# Reading mutations at a minibinder interface with a Puccinia Ecp2 protein

The target is an Ecp2 effector protein domain-containing protein from Puccinia, possibly a single domain of it: MFLRSVYLAIALLAFASTPSNADSPSSPEDLEELPTTLSLTSAMQDPSMHLVKDYILGDPAAQQKTYVKVFQSNTKPSGSTLAKRDSSPPTTPLNGGKHIDLTPAPCTSKACYPGSFAGPHKTDCDVIVAAQFNSTGLLTAFPGTWVFVHSGTCVVVFQHPVGKPEYNYILDYKWSSLGNIMLELMKKCMSKPSAQSIGGACKIKRYQEFKFQNVLISLQRYIDPTQ

The starting design is an 84-residue minibinder with three helices: MSDLEFIERKMNFFFEQFVSIFQKKRRKNPSYSNKEIFEMAKEMFWEDNYDDDDDEDYIQLQEYFLQLLEEFYDEFIEFIKSLE

Computed backbone of the complex, before any changes:
Amino acid sequence: MFLRSVYLAIALLAFASTPSNADSPSSPEDLEELPTTLSLTSAMQDPSMHLVKDYILGDPAAQQKTYVKVFQSNTKPSGSTLAKRDSSPPTTPLNGGKHIDLTPAPCTSKACYPGSFAGPHKTDCDVIVAAQFNSTGLLTAFPGTWVFVHSGTCVVVFQHPVGKPEYNYILDYKWSSLGNIMLELMKKCMSKPSAQSIGGACKIKRYQEFKFQNVLISLQRYIDPTQ
Amino acid sequence: MSDLEFIERKMNFFFEQFVSIFQKKRRKNPSYSNKEIFEMAKEMFWEDNYDDDDDEDYIQLQEYFLQLLEEFYDEFIEFIKSLE
């Protein structure tokens, strides 16, 4: 905290002398690995998902609030009757699963969503970012968990689906770290006032000695279906 | 957010990452010197953040962050001691 003044002074001086960073953005076609993620609207309508938490992040008296909705996948695939009896949702904690604090893991392989859909409003996203930086807690994601943080038209989601047993950790991540990743996605994928390419995603592939499967962070648009 | 505010937050995020790695490595390797732990932490920080499909500017910022830490190694070690 008080280190901030010394560290920031060093960083500012150093960056002011760096070479030009301005470059034409690369075509997104070269990446091909747009992460698959669940939208908030889809999660609310999907019978294979259930809401386990719904609360306000940050100041509950704020004029514009930030909401957290946590969804958990059901373990009963509708196309398989064999799974109905012997599978329970991962409500049975993976008690043998290692609990890993991902804070402050980076998120890599950033890719912007292509195309023609309208993006979230930047001002709505700024509300989410502020709530995350002003919060001192963390999210916890068991395997099969999607954590949606939303305000107005903007959503950021932390996704931890069920994977192979060696990747089914219980994951913690600070709200401020998620805020930093959200800023990176906004910078890469929302810096232009274009109606074409809005939002994006990245992966947490590894952190220190650990590797992960399909752990993703994405920035999305939400349109309230009651409108 | 201005470019300056973004860079400030990014550098703070990198610093948080490095401190976390350094402290964990130091706890797990108590017989190693601070310099040895520092070199191990630099390698892991680089591996954790390395992304072959990321922006060139972001990679340059990582490299610059590590250069700063190395230049101000003694100050960094004093900071770590102050956390104890």

Binder helix 1 lies across a largely helical site that includes target F133, N180, L183, E184 and K187, and continues toward target loops around P104 and Q208. Helix 2 meets those loops too, while helix 3 approaches the target's N-terminal helix. All structures and binding effects here are predicted by computation; none has been measured.

Each design carries mutations in the binder and is compared with the parent, the best design up to that point.

## 1. K10M

Against the parent, the K10M variant wins on predicted affinity. Binder K10, in helix 1, forms a salt bridge with target E184. Methionine gives up that bridge but stays against E184 and also reaches target N180 and L183. A flexible nonpolar chain plausibly gains more by covering this helical surface than lysine does by pairing charges. Binder R9 also picks up target L183. K10M is carried forward.

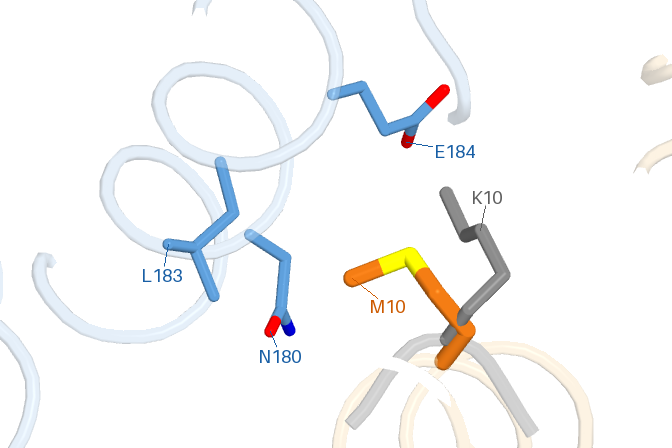
K10M beside target N180, L183 and E184, with the old side chain in gray, the new one in orange and target residues in blue. These views use one predicted model apiece and draw its polar contacts as dashes; the text goes by what most predictions agree on, which may be fewer bonds.

## 2. L4G/E16D

The computed outcome for L4G/E16D is negative for binding. In helix 1, binder L4 has no consistent target contact, and G4 only grazes target L12. Binder D16 keeps the glutamate's contact with target P104 and adds a salt bridge to target R4, so the contacts do not explain the loss. Glycine and aspartate both favor helices less than the residues they replace, and either could be responsible.

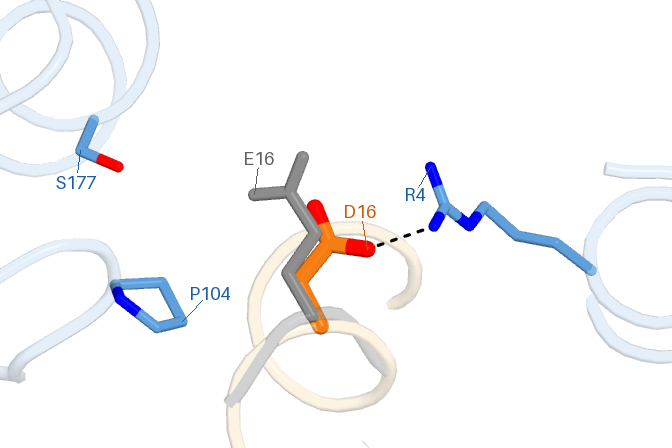
E16D with target R4, P104 and S177.

## 3. S20A

With S20A, predicted engagement with the target likely remains steady. Binder S20, in helix 1, rests against target P104 and hydrogen-bonds to target Y207. Alanine lacks the hydroxyl and only brushes this loop surface, while binder M44 and D48 lose contacts with target Q208 and Y207, respectively. The hydrogen bond appears dispensable, and the parent is kept.

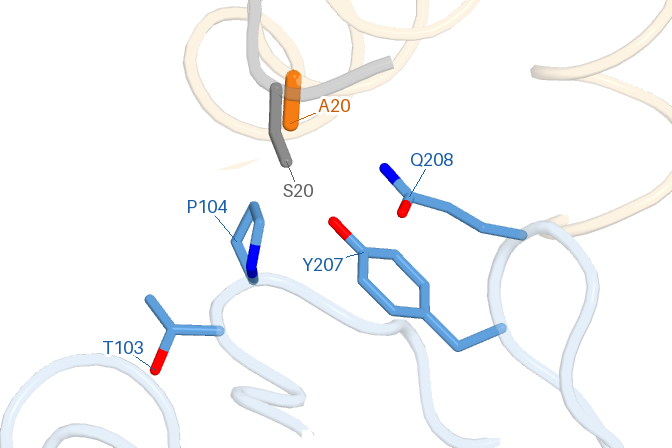
S20A with target T103, P104, Y207 and Q208.

## 4. E75N

The E75N variant ties with the parent on predicted affinity. Binder E75, in helix 3, has no lasting target contact, and asparagine just skims target F2. Removing a charge at the margin of the site seems to matter little.

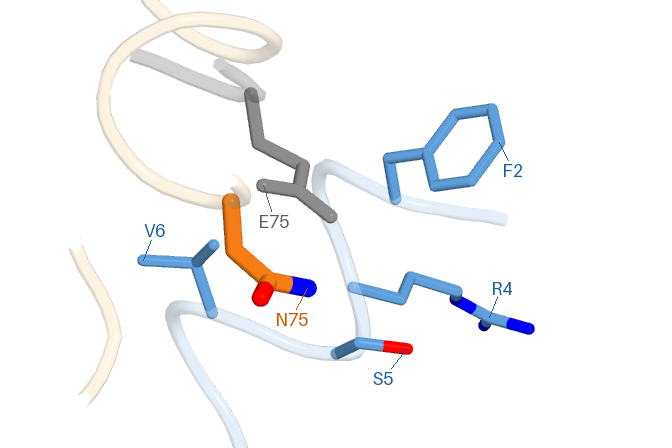
E75N near target F2, R4, S5 and V6.

## 5. L61M

For L61M, the computed result is flat for binding. Neither leucine nor methionine at this helix 3 position holds a contact with the target. The binder settles differently, bringing its L4 against target A11 and its L69 and F72 against target F2, but these added nonpolar contacts yield no clear benefit.

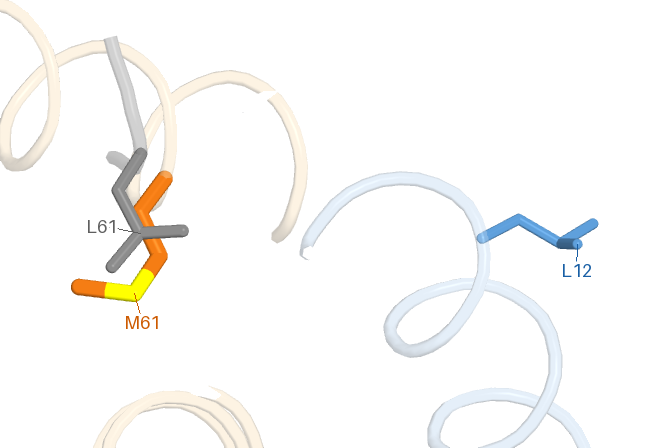
L61M near target L12.

## 6. I7Q

The I7Q variant's modelled engagement likely stays as it is. This helix 1 position makes no persistent target contact as either isoleucine or glutamine, which may be why a polar side chain is tolerated. Elsewhere, binder D48 loses its salt bridge to target R206, while binder E47 gains a backbone hydrogen bond to the same arginine.

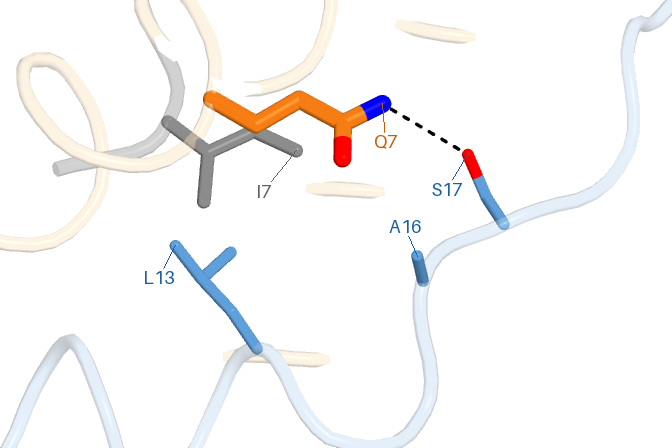
I7Q near target L13, A16 and S17.

## 7. R9Y

Against the parent, the R9Y variant loses heavily on predicted affinity. Binder R9, in helix 1, lies against target F133 and L183. Arginine can lay its long, flexible chain along such nonpolar residues while leaving its charge in water, and a rigid ring may fit less well. That is only an inference: the tyrosine variant cannot be placed reliably on the target, so its contacts are unknown.

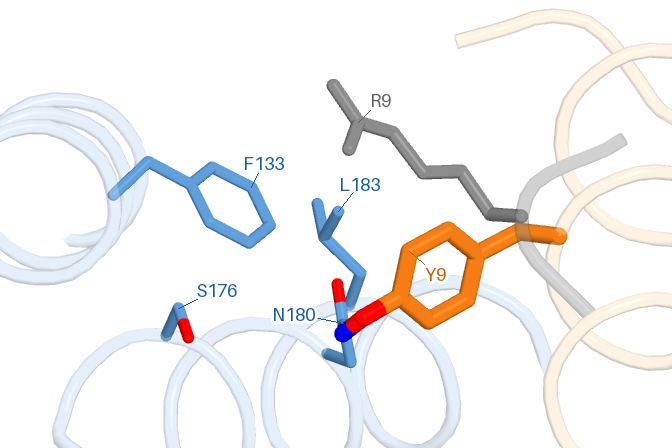
R9Y with target F133, S176, N180 and L183.

## 8. K24Y

The computed outcome for K24Y is strongly positive for binding. In the parent, binder K24, late in helix 1, forms a salt bridge with target E209. Tyrosine instead lies against both target Q208 and E209. Its broad ring probably covers this loop better than a mobile lysine, whose exposed ion pair competes with water.

The gain comes even though binder E47 loses its bridge to target R206, and binder D48 its contacts with target P106 and Y207. K24Y joins K10M in the parent.

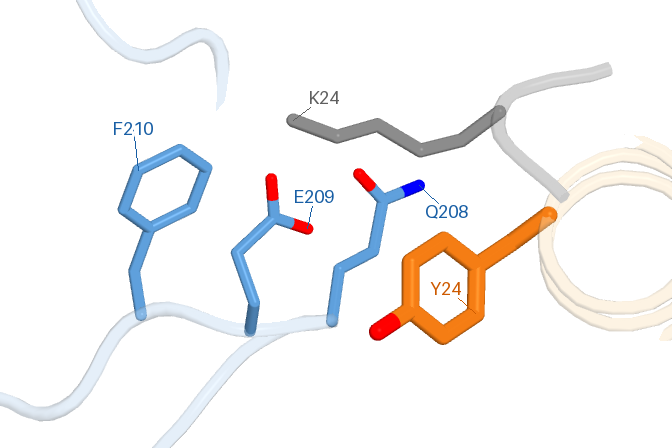
K24Y with target Q208, E209 and F210.

## 9. R9F/Q17V

With R9F/Q17V, predicted engagement likely fades sharply. Both positions lie in helix 1. Binder F9 still meets target F133 and L183. Binder V17 still meets target P104 but cannot make glutamine's hydrogen bond to its backbone. The binder also moves, and its F13 loses target S177.

The two effects cannot be separated, and valine is a poor helix former. Still, the result agrees with R9Y in suggesting that a ring is no substitute for arginine at position 9, even when it touches the same residues.

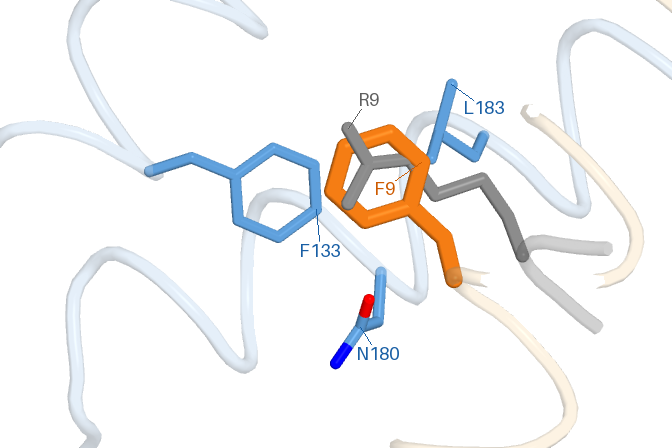
R9F with target F133, N180 and L183.

## 10. F13W/D55P

The F13W/D55P variant beats the parent on predicted affinity. Binder F13, in helix 1, sits among target P104, S177, N180 and I181. Tryptophan keeps those neighbors and adds a hydrogen bond to target E184, which its ring NH can donate and phenylalanine cannot.

Binder D55, in the loop before helix 3, has no regular contact in the parent. Proline rests against target K187 and K188 and may stiffen the loop, where binder D51 and D54 now form salt bridges with K188. Meanwhile, binder D3 loses its bridge to K187, and binder Q17 its hydrogen bond to P104. Neither mutation can be credited alone, and both are carried forward.

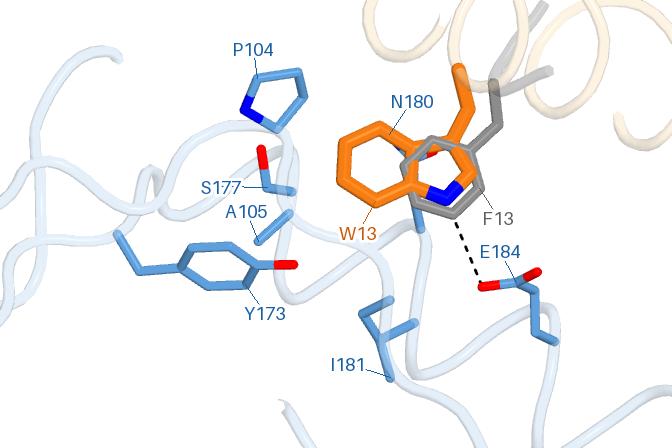
F13W with target P104, A105, Y173, S177, N180, I181 and E184.

## 11. K28R

For K28R, the computed result is flat for binding. At the end of binder helix 1, lysine and arginine alike only graze target E209. The charge is conserved and no salt bridge forms, consistent with the lack of change.

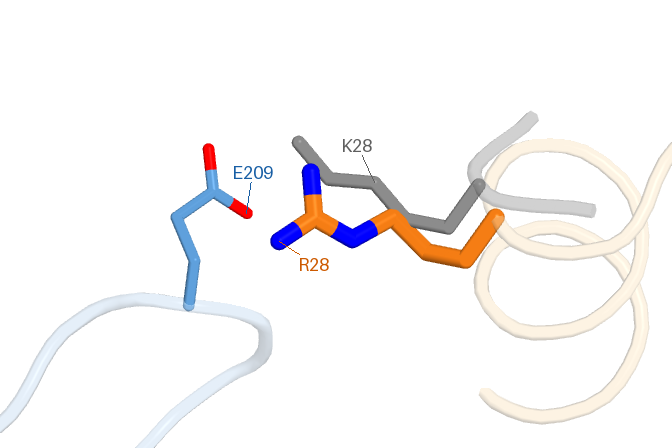
K28R near target E209.

## 12. D57G

With D57G, modelled engagement likely weakens. Binder D57, near the start of helix 3, touches target F15 and forms a salt bridge with target K187. Glycine loses both, and the binder repositions. The cost may come from the missing contacts, from a looser helix, or from both. A new contact between binder F72 and target F2 does not make up for it, and D57 stays.

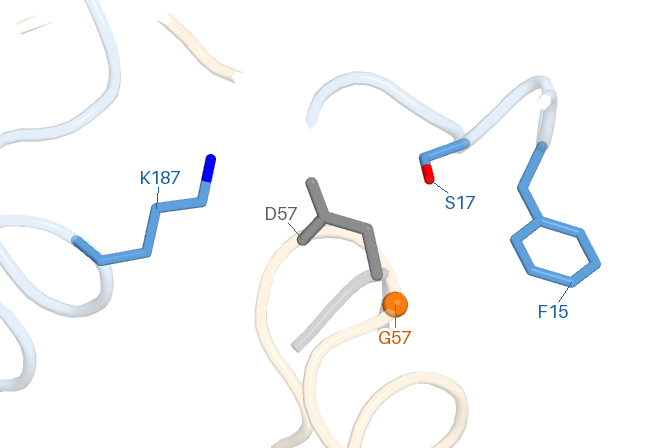
D57G with target F15, S17 and K187.

## 13. R27N

Against the parent, the R27N variant draws level on predicted affinity. Binder R27, late in helix 1, hydrogen-bonds to target Q208. The shorter asparagine loses touch with the target, and the binder sits differently. This peripheral hydrogen bond apparently contributes little.

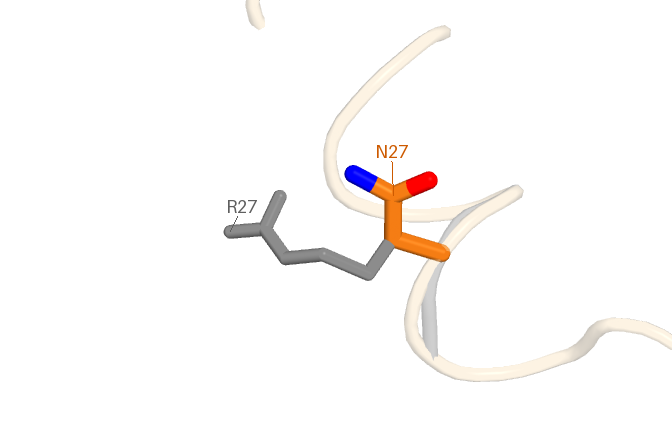
R27N with the old binder overlaid on the new pose, and no target residue near enough to draw.

## 14. E8D

The computed outcome for E8D is neutral for binding. Binder E8, in helix 1, lies against target L8. Aspartate keeps that contact and adds a salt bridge to target R4, while binder M1 gains a backbone hydrogen bond to target D126. As in the design containing E16D, a new ion pair with R4 comes with no overall gain.

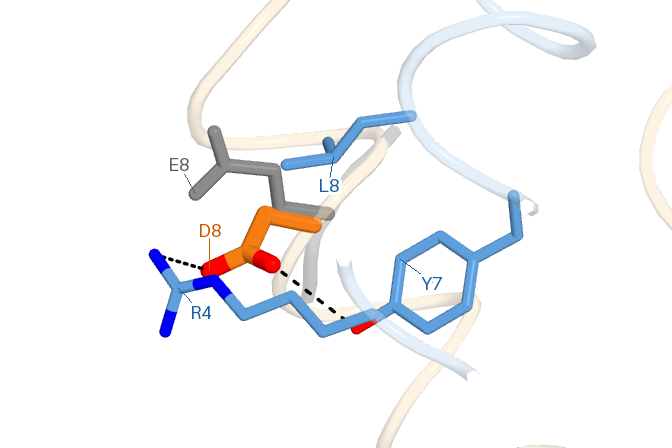
E8D with target R4, Y7 and L8.

## 15. I7G/N12W

With I7G/N12W, predicted engagement likely holds steady. In the current parent, binder I7 touches target F15 and binder N12 touches target R4, both from helix 1. Neither replacement keeps a target contact, the binder moves, and its R9 loses target L183. The contacts do not explain the tie, although I7Q also suggests that position 7 is permissive.

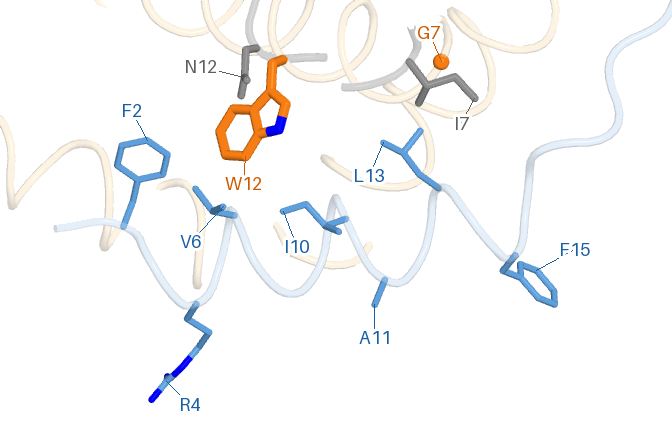
I7G/N12W with target F2, R4, V6, I10, A11, L13 and F15.

## 16. M1F

The M1F variant matches the parent on predicted affinity. Binder M1 lies against target F133 and L183. Phenylalanine keeps both, extends to target D126, V129 and A130, and makes a backbone hydrogen bond to D126. A chain end is often mobile, which may explain why this wider footprint brings no clear advantage.

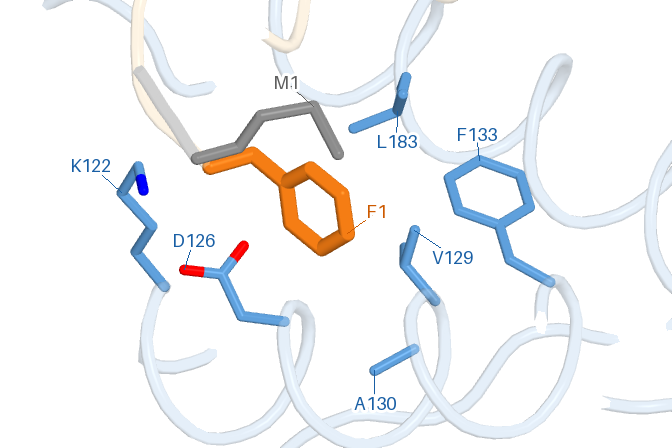
M1F with target K122, D126, V129, A130, F133 and L183.

## 17. F6Q/D54Q

For F6Q/D54Q, the computed result is strongly negative for binding. Binder F6, in helix 1, lies against target L183 and K187, and glutamine holds neither. Binder D54, in the loop, forms salt bridges with target K110 and K188, whereas neutral Q54 only brushes target S24 and K188.

The binder changes position, its R9 losing target L183 and its M10 losing target N180. Nonpolar packing and charge pairing are removed together, so their shares of the loss are unknown. The parent is kept.

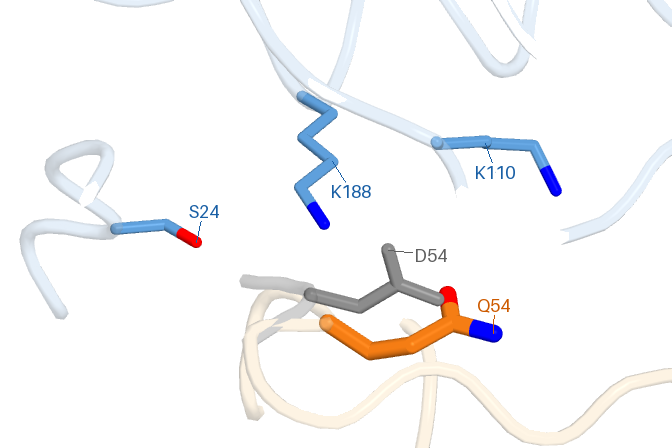
D54Q with target S24, K110 and K188.

## The best design

The best design comes from design 10 and carries K10M/F13W/K24Y/D55P. It is predicted to bind far better than the start, with a confidently modelled interface.

Its sequence is: MSDLEFIERMMNWFFEQFVSIFQYKRRKNPSYSNKEIFEMAKEMFWEDNYDDDDPEDYIQLQEYFLQLLEEFYDEFIEFIKSLE

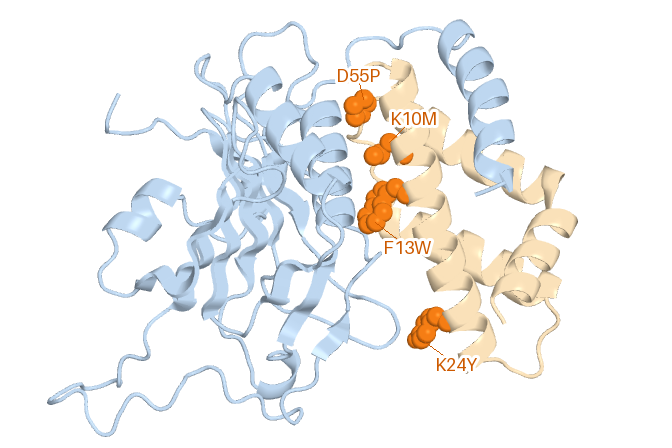
The final complex, with the target pale blue, the binder pale orange and side chains that differ from the start as orange spheres.

## What this target wants from a binder

The predictions favor a helix that covers the target surface around N180, L183 and E184. Binder position 10 does better with methionine than lysine, and position 9 favors arginine over an aromatic ring, most directly shown for tyrosine. Position 24 strongly favors tyrosine over lysine beside the target's Q208 loop. Phenylalanine at 6 and tryptophan at 13 complete this face, though both are tested only in paired mutations.

The predictions also favor an acidic stretch facing target K110, K187 and K188. Binder D57 has the most direct support, while the evidence for D54 and P55 comes from pairs.

The changes to avoid are rings at position 9, glycine at 57, and the combinations F6Q/D54Q and L4G/E16D. Binder positions 1, 7, 8, 20, 27, 28, 61 and 75 tolerate the substitutions tried without clear gain. In these models, extra contacts at the margins count for little, and a salt bridge can be worth trading for a side chain that covers the target more fully.